A binder for the transcriptional regulatory protein Ros, from Alphaproteobacteria, had to cover a helical surface of mixed chemistry. Aliphatic side chains lay next to serines, amides and an aspartate, and the problem was to bury the greasy groups without stranding the polar ones. Every structure and binding outcome here was computed from modelled interfaces, and none was measured.

Target sequence: MPEEDFKNIDNLIQLTADVVSAYVSNNPVPVGDLSALIGQVHEALKGTAAGRVSAQEPTVLTPAVPIRKSVTPDYIISLEDGKKFKSLKRHLSTHYGLSPSEYRAKWGLPADYPMVAPNYAAARSALAKTMGLGRKPKEPEISAPEKRSRKKVPA

Starting design, a minibinder of 94 residues: GQAERDARFAAKVYLILIIIEQIFKRLAKLPNATPQIVEGLMILGRQLMAELRRRGIPISDRTRRQFRRAMRTGRRVLRIVRAMKRAQALASGQ

Co-folded model of the target and the binder:
């Protein structure tokens, strides 16, 4: 075991050097970008190897917050990562590839577990009734808050 | 805290210096390698050491040894790559 772990680390170093040397031989790279290039290639190769070793998802069904505390009137806390949302559906689909039913099944949630915070759903329902627009409201999906945070969050 | 972040950064510098040395060895065998790329990697190694000093992070003996080894390898490879480029220029009709 230790001997194989040591060889895997050395293989990662050698693979990283193979990729970076080939790339910089054919592509101009400013000195300021070399550290990032080396690091990014190494992490990408390490993630590939780690993904092969840790094939299955974590079977630990420990939610990020207690399930009973995950729903509040104004927001729902994602059990995957502990972040607060007014609507979970897009976040789960985009970042975890989970439909609402898959999410409920994964965490053992009841079929009526909300994907939209109760007060937000009530406000949308009241607006839709007033406008007569029907079932598909056009309000923006709310993912992790971001305003001031870094900048545009890739979605 | 800060000490843990410093240790992680120092370990990353050590890892990158190892990778730089291995890149040098490969560049010596690649026909498209240029002296500019070898020089750039040597500059990066020196900049990483300077950043450890700027942050006040103690430089371990292993990091110092690896830096010196990487720089020796880089100087050797720089001579090899320069010689290859001169030979390529001659072969292409000088």
């Amino acid at each position: 075991m230790p001997e194989e772990d040591f060889k895997n680390i050395d293989n990662l170093i050698q693979l990283t050097a193979d990729v970076v040397s080939a790339y910089v031989s054919n592509n101009p790279v400013p000195v300021g970008d070399l550290s990032a290039l080396i690091g990014q290639v190494h992490e990408a190769l390490k993630g590939t190897a780690a993904g092969r070793v840790s094939a299955q998802e974590p079977t630990v069904l420990t939610p990020a917050v207690p399930i009973r505390k995950s729903v509040t009137p104004d927001y729902i806390i994602s059990l995957e990562d502990g972040k607060k949302f007014k609507s979970l559906k897009r976040h789960l689909s985009t970042h975890y590839g989970l439909s609402p039913s898959e999410y409920r099944a994964k965490w053992g949630l009841p079929a009526d577990y909300p994907m939209v915070a109760p007060n937000y759903a009530a406000a949308r329902s009241a607006l839709a009734k007033t406008m007569g627009l029907g079932r598909k409201p056009k309000e923006p999906e709310i993912s992790a808050p971001e305003k001031r945070s870094r900048k545009k969050v890739p979605a | 805290g800060q000490a843990e972040r410093d240790a992680r950064f120092a370990a990353k510098v050590y890892l990158i210096l190892i990778i730089i040395e291995q890149i040098f060895k490969r560049l010596a065998k690649l026909p498209n390698a240029t002296p500019q790329i070898v020089e750039g990697l040597m500059i990066l190694g020196r900049q990483l050491m300077a950043e450890l000093r700027r942050r006040g992070i103690p430089i371990s003996d292993r990091t110092r040894r690896q830096f010196r080894r990487a720089m020796r390898t880089g100087r050797r490879v720089l001579r090899i790559v320069r010689a290859m480029k001169r030979a390529q220029a001659l072969a292409s009709g000088q």

Round 1 applied R26Y to the starting sequence, which served as the first working design. Binder R26, on helix 1, formed a salt bridge with target D18, hydrogen-bonded to Q14 and lay against Q14, A17, D18 and S21. Predicted binding to the target under R26Y was impaired. The variant could not be placed reliably, so its contacts were unknown. Tyrosine has no positive charge, and losing the pairing with the aspartate was a plausible cost. Arginine stayed.

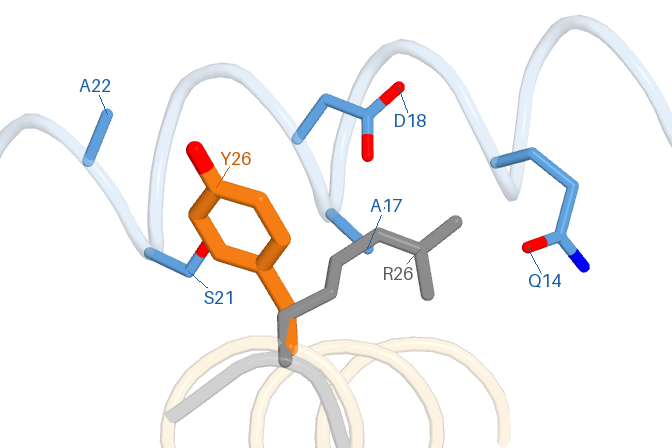
R26Y laid onto the earlier pose, with the old side chain in gray, the new one in orange, and target Q14, A17, D18, S21 and A22 in blue. Here and below, any dashes link polar atoms that lie close in one sampled model; only those that persist from model to model count as bonds in the text.

Round 2 tried I23A, also on helix 1, where the isoleucine sat among target A17, V20, S21 and I38. In the model, the I23A variant looked like a worse binder than the working design, and it was dropped. Again no trustworthy arrangement of the complex emerged. A methyl group was probably too small to fill the space between those target side chains.

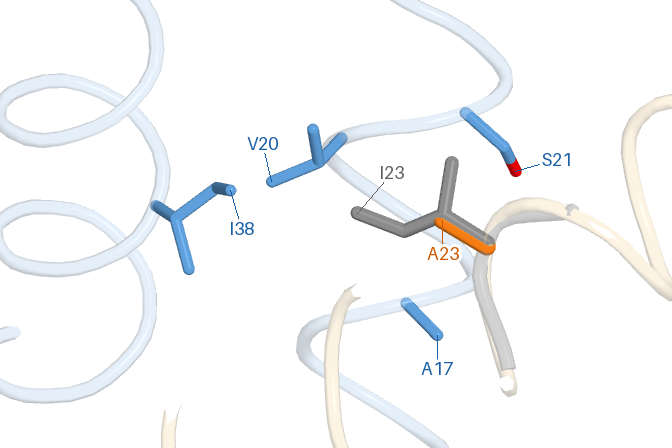
I23A laid onto the earlier pose, with target A17, V20, S21 and I38.

Round 3 made I16Y at a helix 1 position that touched target I38. The I16Y variant was predicted to bind the target far better, and it became the working design. The tyrosine kept I38, reached S35 and hydrogen-bonded to the backbone of target G39. Elsewhere, binder L30 gained contact with target S25, while binder Q22 lost its hydrogen bond to target Q14. The gain likely came from a ring that covered more surface and a hydroxyl that found backbone left accessible by the glycine.

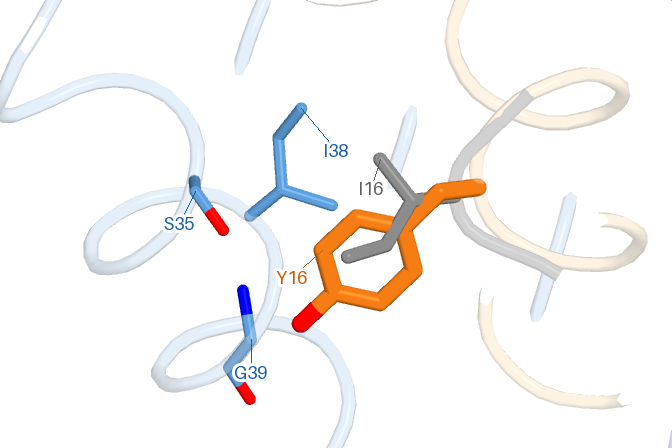
I16Y beside target S35, I38 and G39.

Round 4 introduced V77A on helix 3, where the valine had no lasting contact with the target. Owing to V77A, the modelled complex strengthened, and the edit was carried forward. The alanine did not engage the target either, and binder L30 lost its contact with target S25. The contacts did not explain the improvement.

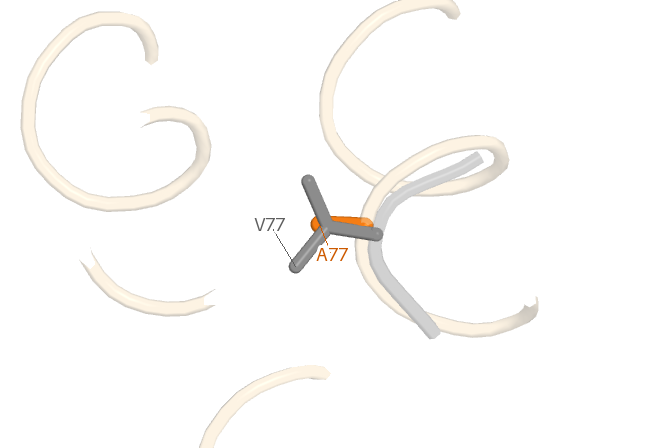
V77A, with no target residue near enough to draw.

Round 5 tested R26I. In the working design, the arginine hydrogen-bonded to both the side chain and the backbone of target Q14, rested on A17, D18 and S21, and held its salt bridge to D18. As far as predicted binding went, R26I was severely detrimental and was discarded. No dependable pose was obtained. A short, branched hydrocarbon can supply neither charge nor side-chain hydrogen bonds, which probably accounted for the loss.

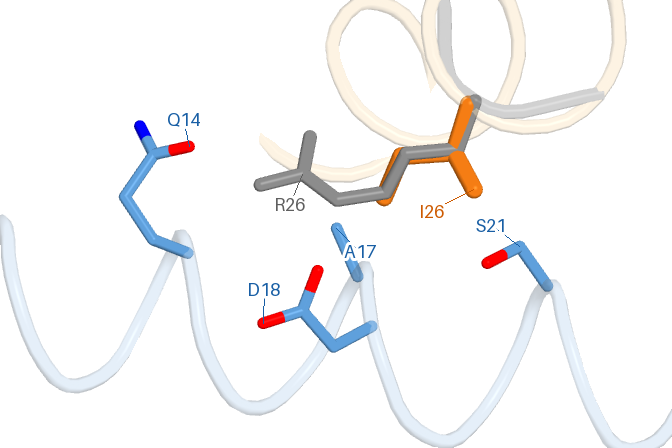
R26I laid onto the earlier pose, near target Q14, A17, D18 and S21.

Round 6 placed N32H in the loop after helix 1. The asparagine leaned on target S25 and hydrogen-bonded to target N26. Computed binding under N32H was impaired, so asparagine remained. Histidine only grazed those residues, and the hydrogen bond was gone. The ring may have fitted this edge of the site less well, although one comparison could not show that the missing bond was responsible.

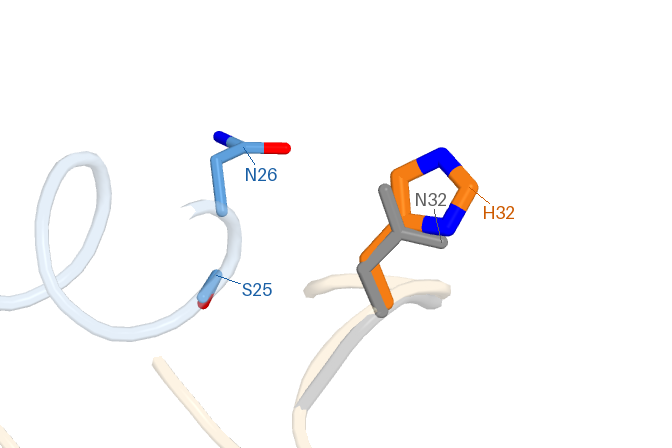
N32H next to target S25 and N26.

Round 7 made R26H, replacing the arginine that paired with target D18, bonded to Q14 and touched A17 and S21. The R26H variant looked like a far worse binder than the working design in the prediction, and it was set aside. Its position on the target was unresolved. Histidine is polar, but it is shorter than arginine and mostly uncharged at neutral pH. Together with tyrosine and isoleucine, it suggested that this position needed a positive, hydrogen-bonding group on a long arm.

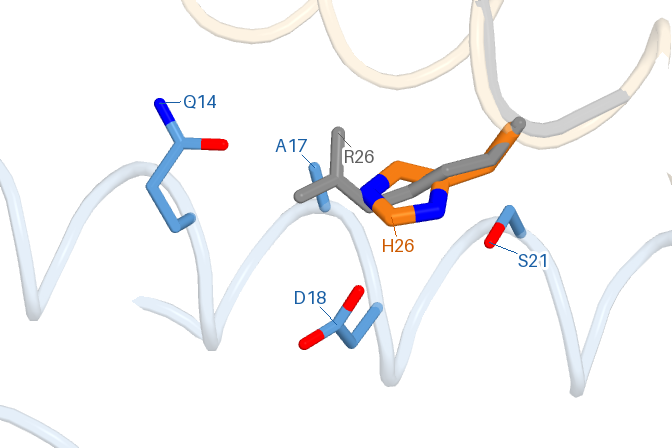
R26H laid onto the earlier pose, with target Q14, A17, D18 and S21.

Round 8 tried Q22A on helix 1, where the glutamine lay against target Q14. The Q22A variant was expected to bind the target about equally well, and the working design was unchanged. Alanine made only glancing contact with target Q14 and A17. The glutamine had already lost its hydrogen bond in round 3, so there may have been little left to give up.

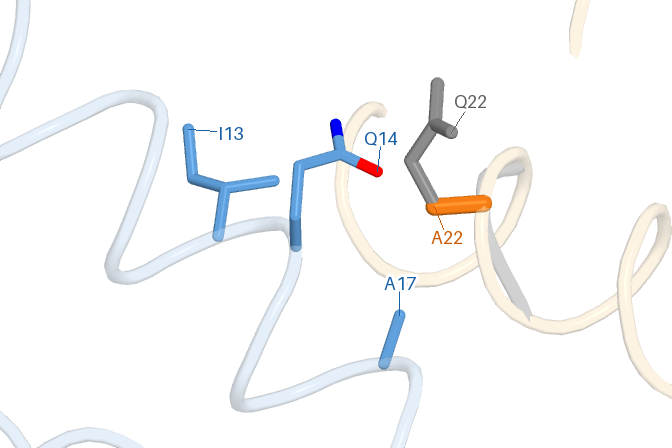
Q22A facing target I13, Q14 and A17.

Round 9 tested Q22S on the same glutamine, again the neighbour of target Q14. Owing to Q22S, the predicted complex weakened, and glutamine was retained. Serine just brushed target I13, Q14 and A17. Because alanine had been tolerated, smaller size alone was an unlikely cause. Serine favours helices less than either alanine or glutamine does, which offered a possible explanation.

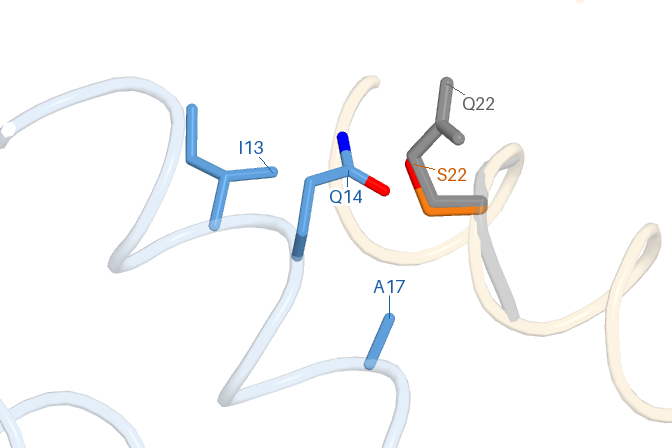
Q22S with target I13, Q14 and A17, the old binder laid onto the new pose.

Round 10 moved to helix 2 with I37A. The isoleucine was in contact with target V24 and L34. As far as modelled binding went, I37A was beneficial, and it joined I16Y and V77A in the working design. Alanine still touched V24 but no longer reached L34. Since the gain came with less contact, the smaller residue may have relieved crowding where helix 2 met the target.

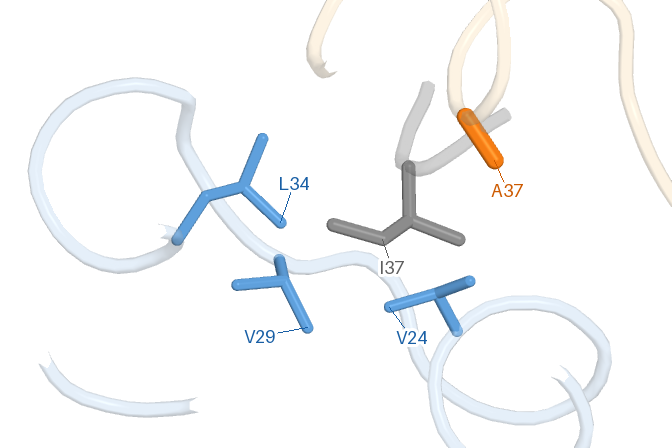
I37A near target V24, V29 and L34.

Round 11 made A37M, replacing the new alanine that sat against target V24. Predicted binding under A37M was greatly impaired, and alanine stayed. Methionine also touched V24, so the contacts alone gave no reason. With alanine preferred over both isoleucine and methionine, limited room was the simplest inference, even for a flexible side chain.

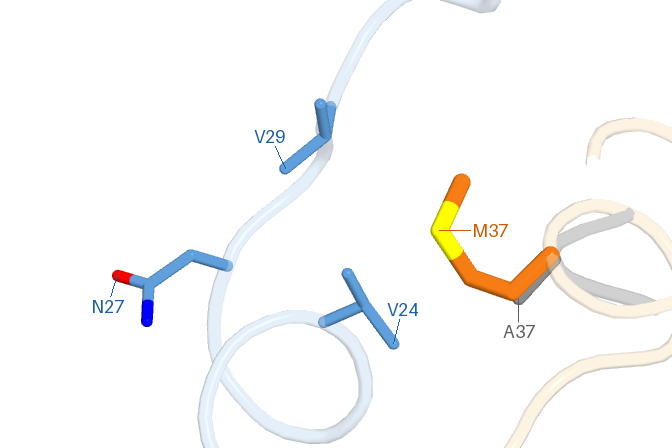
A37M with target V24, N27 and V29, the old binder laid onto the new pose.

Round 12 repeated N32H, now in a working design that carried A37. The asparagine still touched target S25 and hydrogen-bonded to N26. The modelled N32H variant looked like neither a better nor a worse binder than the working design, and it was not adopted. Histidine skimmed S25 and N26 just as it had in round 6. The earlier penalty may therefore have depended on the rest of the binder, or on variability in the predictions.

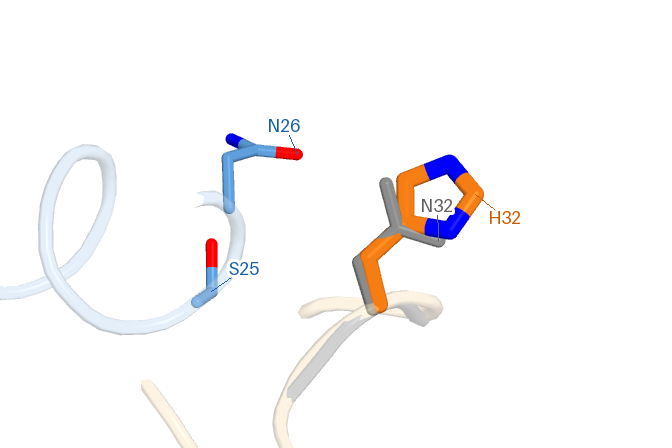
N32H alongside target S25 and N26.

Round 13 introduced L41F on helix 2, where the leucine met target L34. The L41F variant bound the target about equally in the computation, so leucine was kept. Phenylalanine retained L34 and extended to target V20, V24 and I38. At the same time, binder I19 lost target H42 and binder I23 lost target S21. What the ring gained may have been offset by looser packing along helix 1.

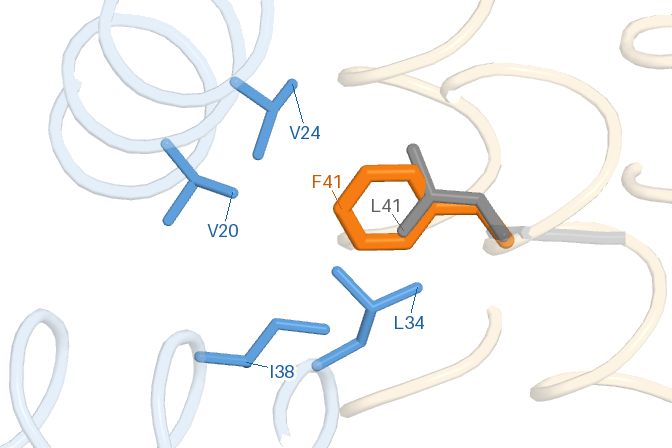
L41F among target V20, V24, L34 and I38.

Round 14 tried R5K near the beginning of helix 1, where the arginine made no consistent contact with the target. With R5K, the predicted complex stayed intact as before, and the edit was not taken up. Lysine likewise found no steady partner on the target. Exchanging one positive side chain for another outside the interface presumably changed little.

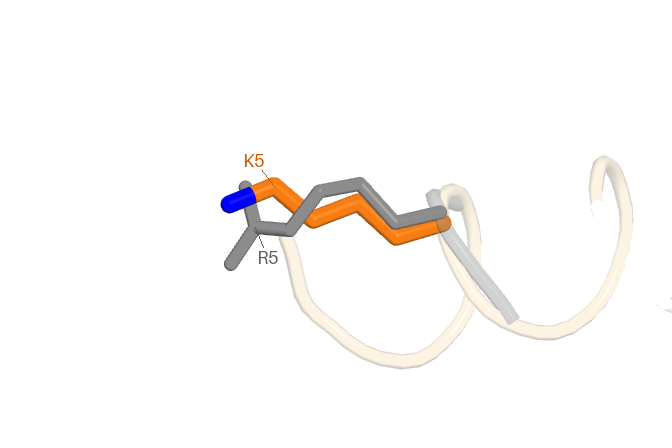
R5K, the old binder laid onto the new pose, with no target residue within drawing range.

Round 15 applied N32Q to the loop asparagine that rested on target S25 and bonded to N26. As far as computed binding went, N32Q was neutral, leaving the working design as it was. Glutamine kept the S25 contact without the hydrogen bond. In agreement with round 12, the bond to target N26 appeared dispensable in this background.

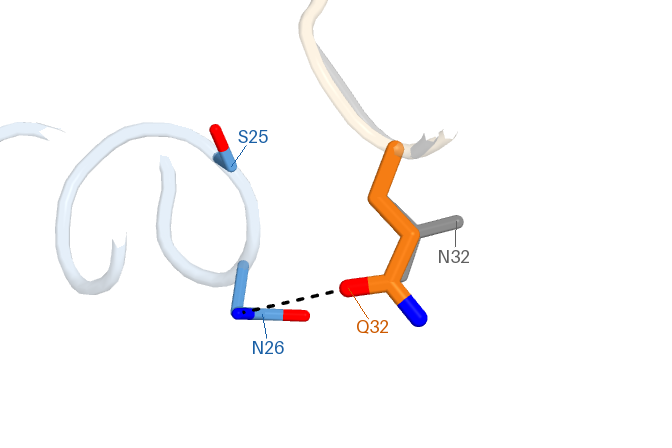
N32Q with target S25 and N26, the old binder laid onto the new pose.

Round 16 made L44W on helix 2, where the leucine lay across target L34 and S35. Modelled binding under L44W was severely impaired, and the edit was rejected. Tryptophan kept both contacts and added target I38, but the binder shifted on the target. Binder Y16 lost its packing against target S35 and its hydrogen bond to the G39 backbone, and binder I19 came away from target I38. The bulky indole probably made room for itself at the expense of more valuable interactions.

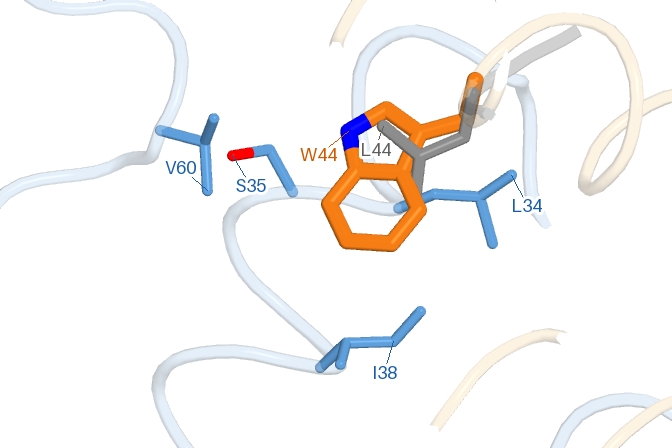
L44W with target L34, S35, I38 and V60, the old binder laid onto the new pose.

The best design overall was I16Y+I37A+V77A. It was predicted to bind far better than the start, and its interface was modelled with confidence.

Final sequence: GQAERDARFAAKVYLYLIIIEQIFKRLAKLPNATPQAVEGLMILGRQLMAELRRRGIPISDRTRRQFRRAMRTGRRALRIVRAMKRAQALASGQ

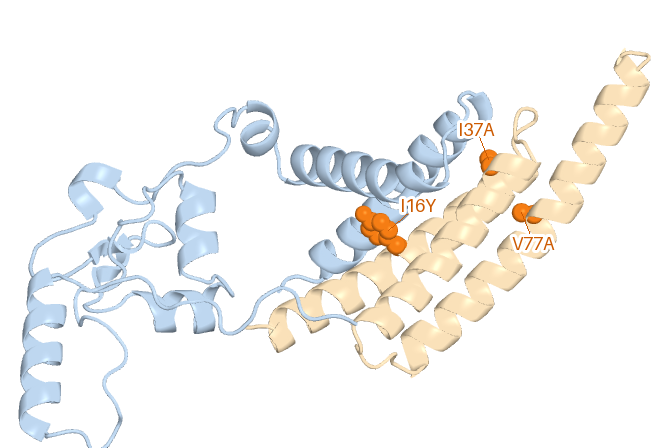
The whole final complex, with the target in pale blue, the binder in pale orange and the side chains changed by I16Y+I37A+V77A as orange spheres.

For this target, the predictions favoured an aliphatic core flanked by well-placed polar anchors. On binder helix 1, L15, I18 and I19 gathered around target I13, I23 spanned target A17, V20, S21 and I38, and L27 covered target S21 and V24. Of these only position 23 was varied, and isoleucine was preferred there to alanine. One anchor was arginine at binder position 26, paired with target D18 and bonded to Q14. The other was tyrosine at binder position 16, which in the final model packed against target S35 and I38 and hydrogen-bonded to the backbone of S35 and G39.

On binder helix 2, the predictions favoured modest size: alanine at 37 against target V24, and leucine at 44 against target L34 and S35, with either leucine or phenylalanine acceptable at 41. Alanine was also preferred to valine at binder position 77, for no reason visible at the interface. Binder position 22 accepted glutamine or alanine, and position 32 accepted asparagine or glutamine, with mixed results for histidine. The changes to avoid, by these predictions, were uncharged replacements for R26, truncation of I23, serine at 22, and extra bulk at 37 or 44. Touching more of the target brought no predicted benefit when it cost helix 1 its own contacts.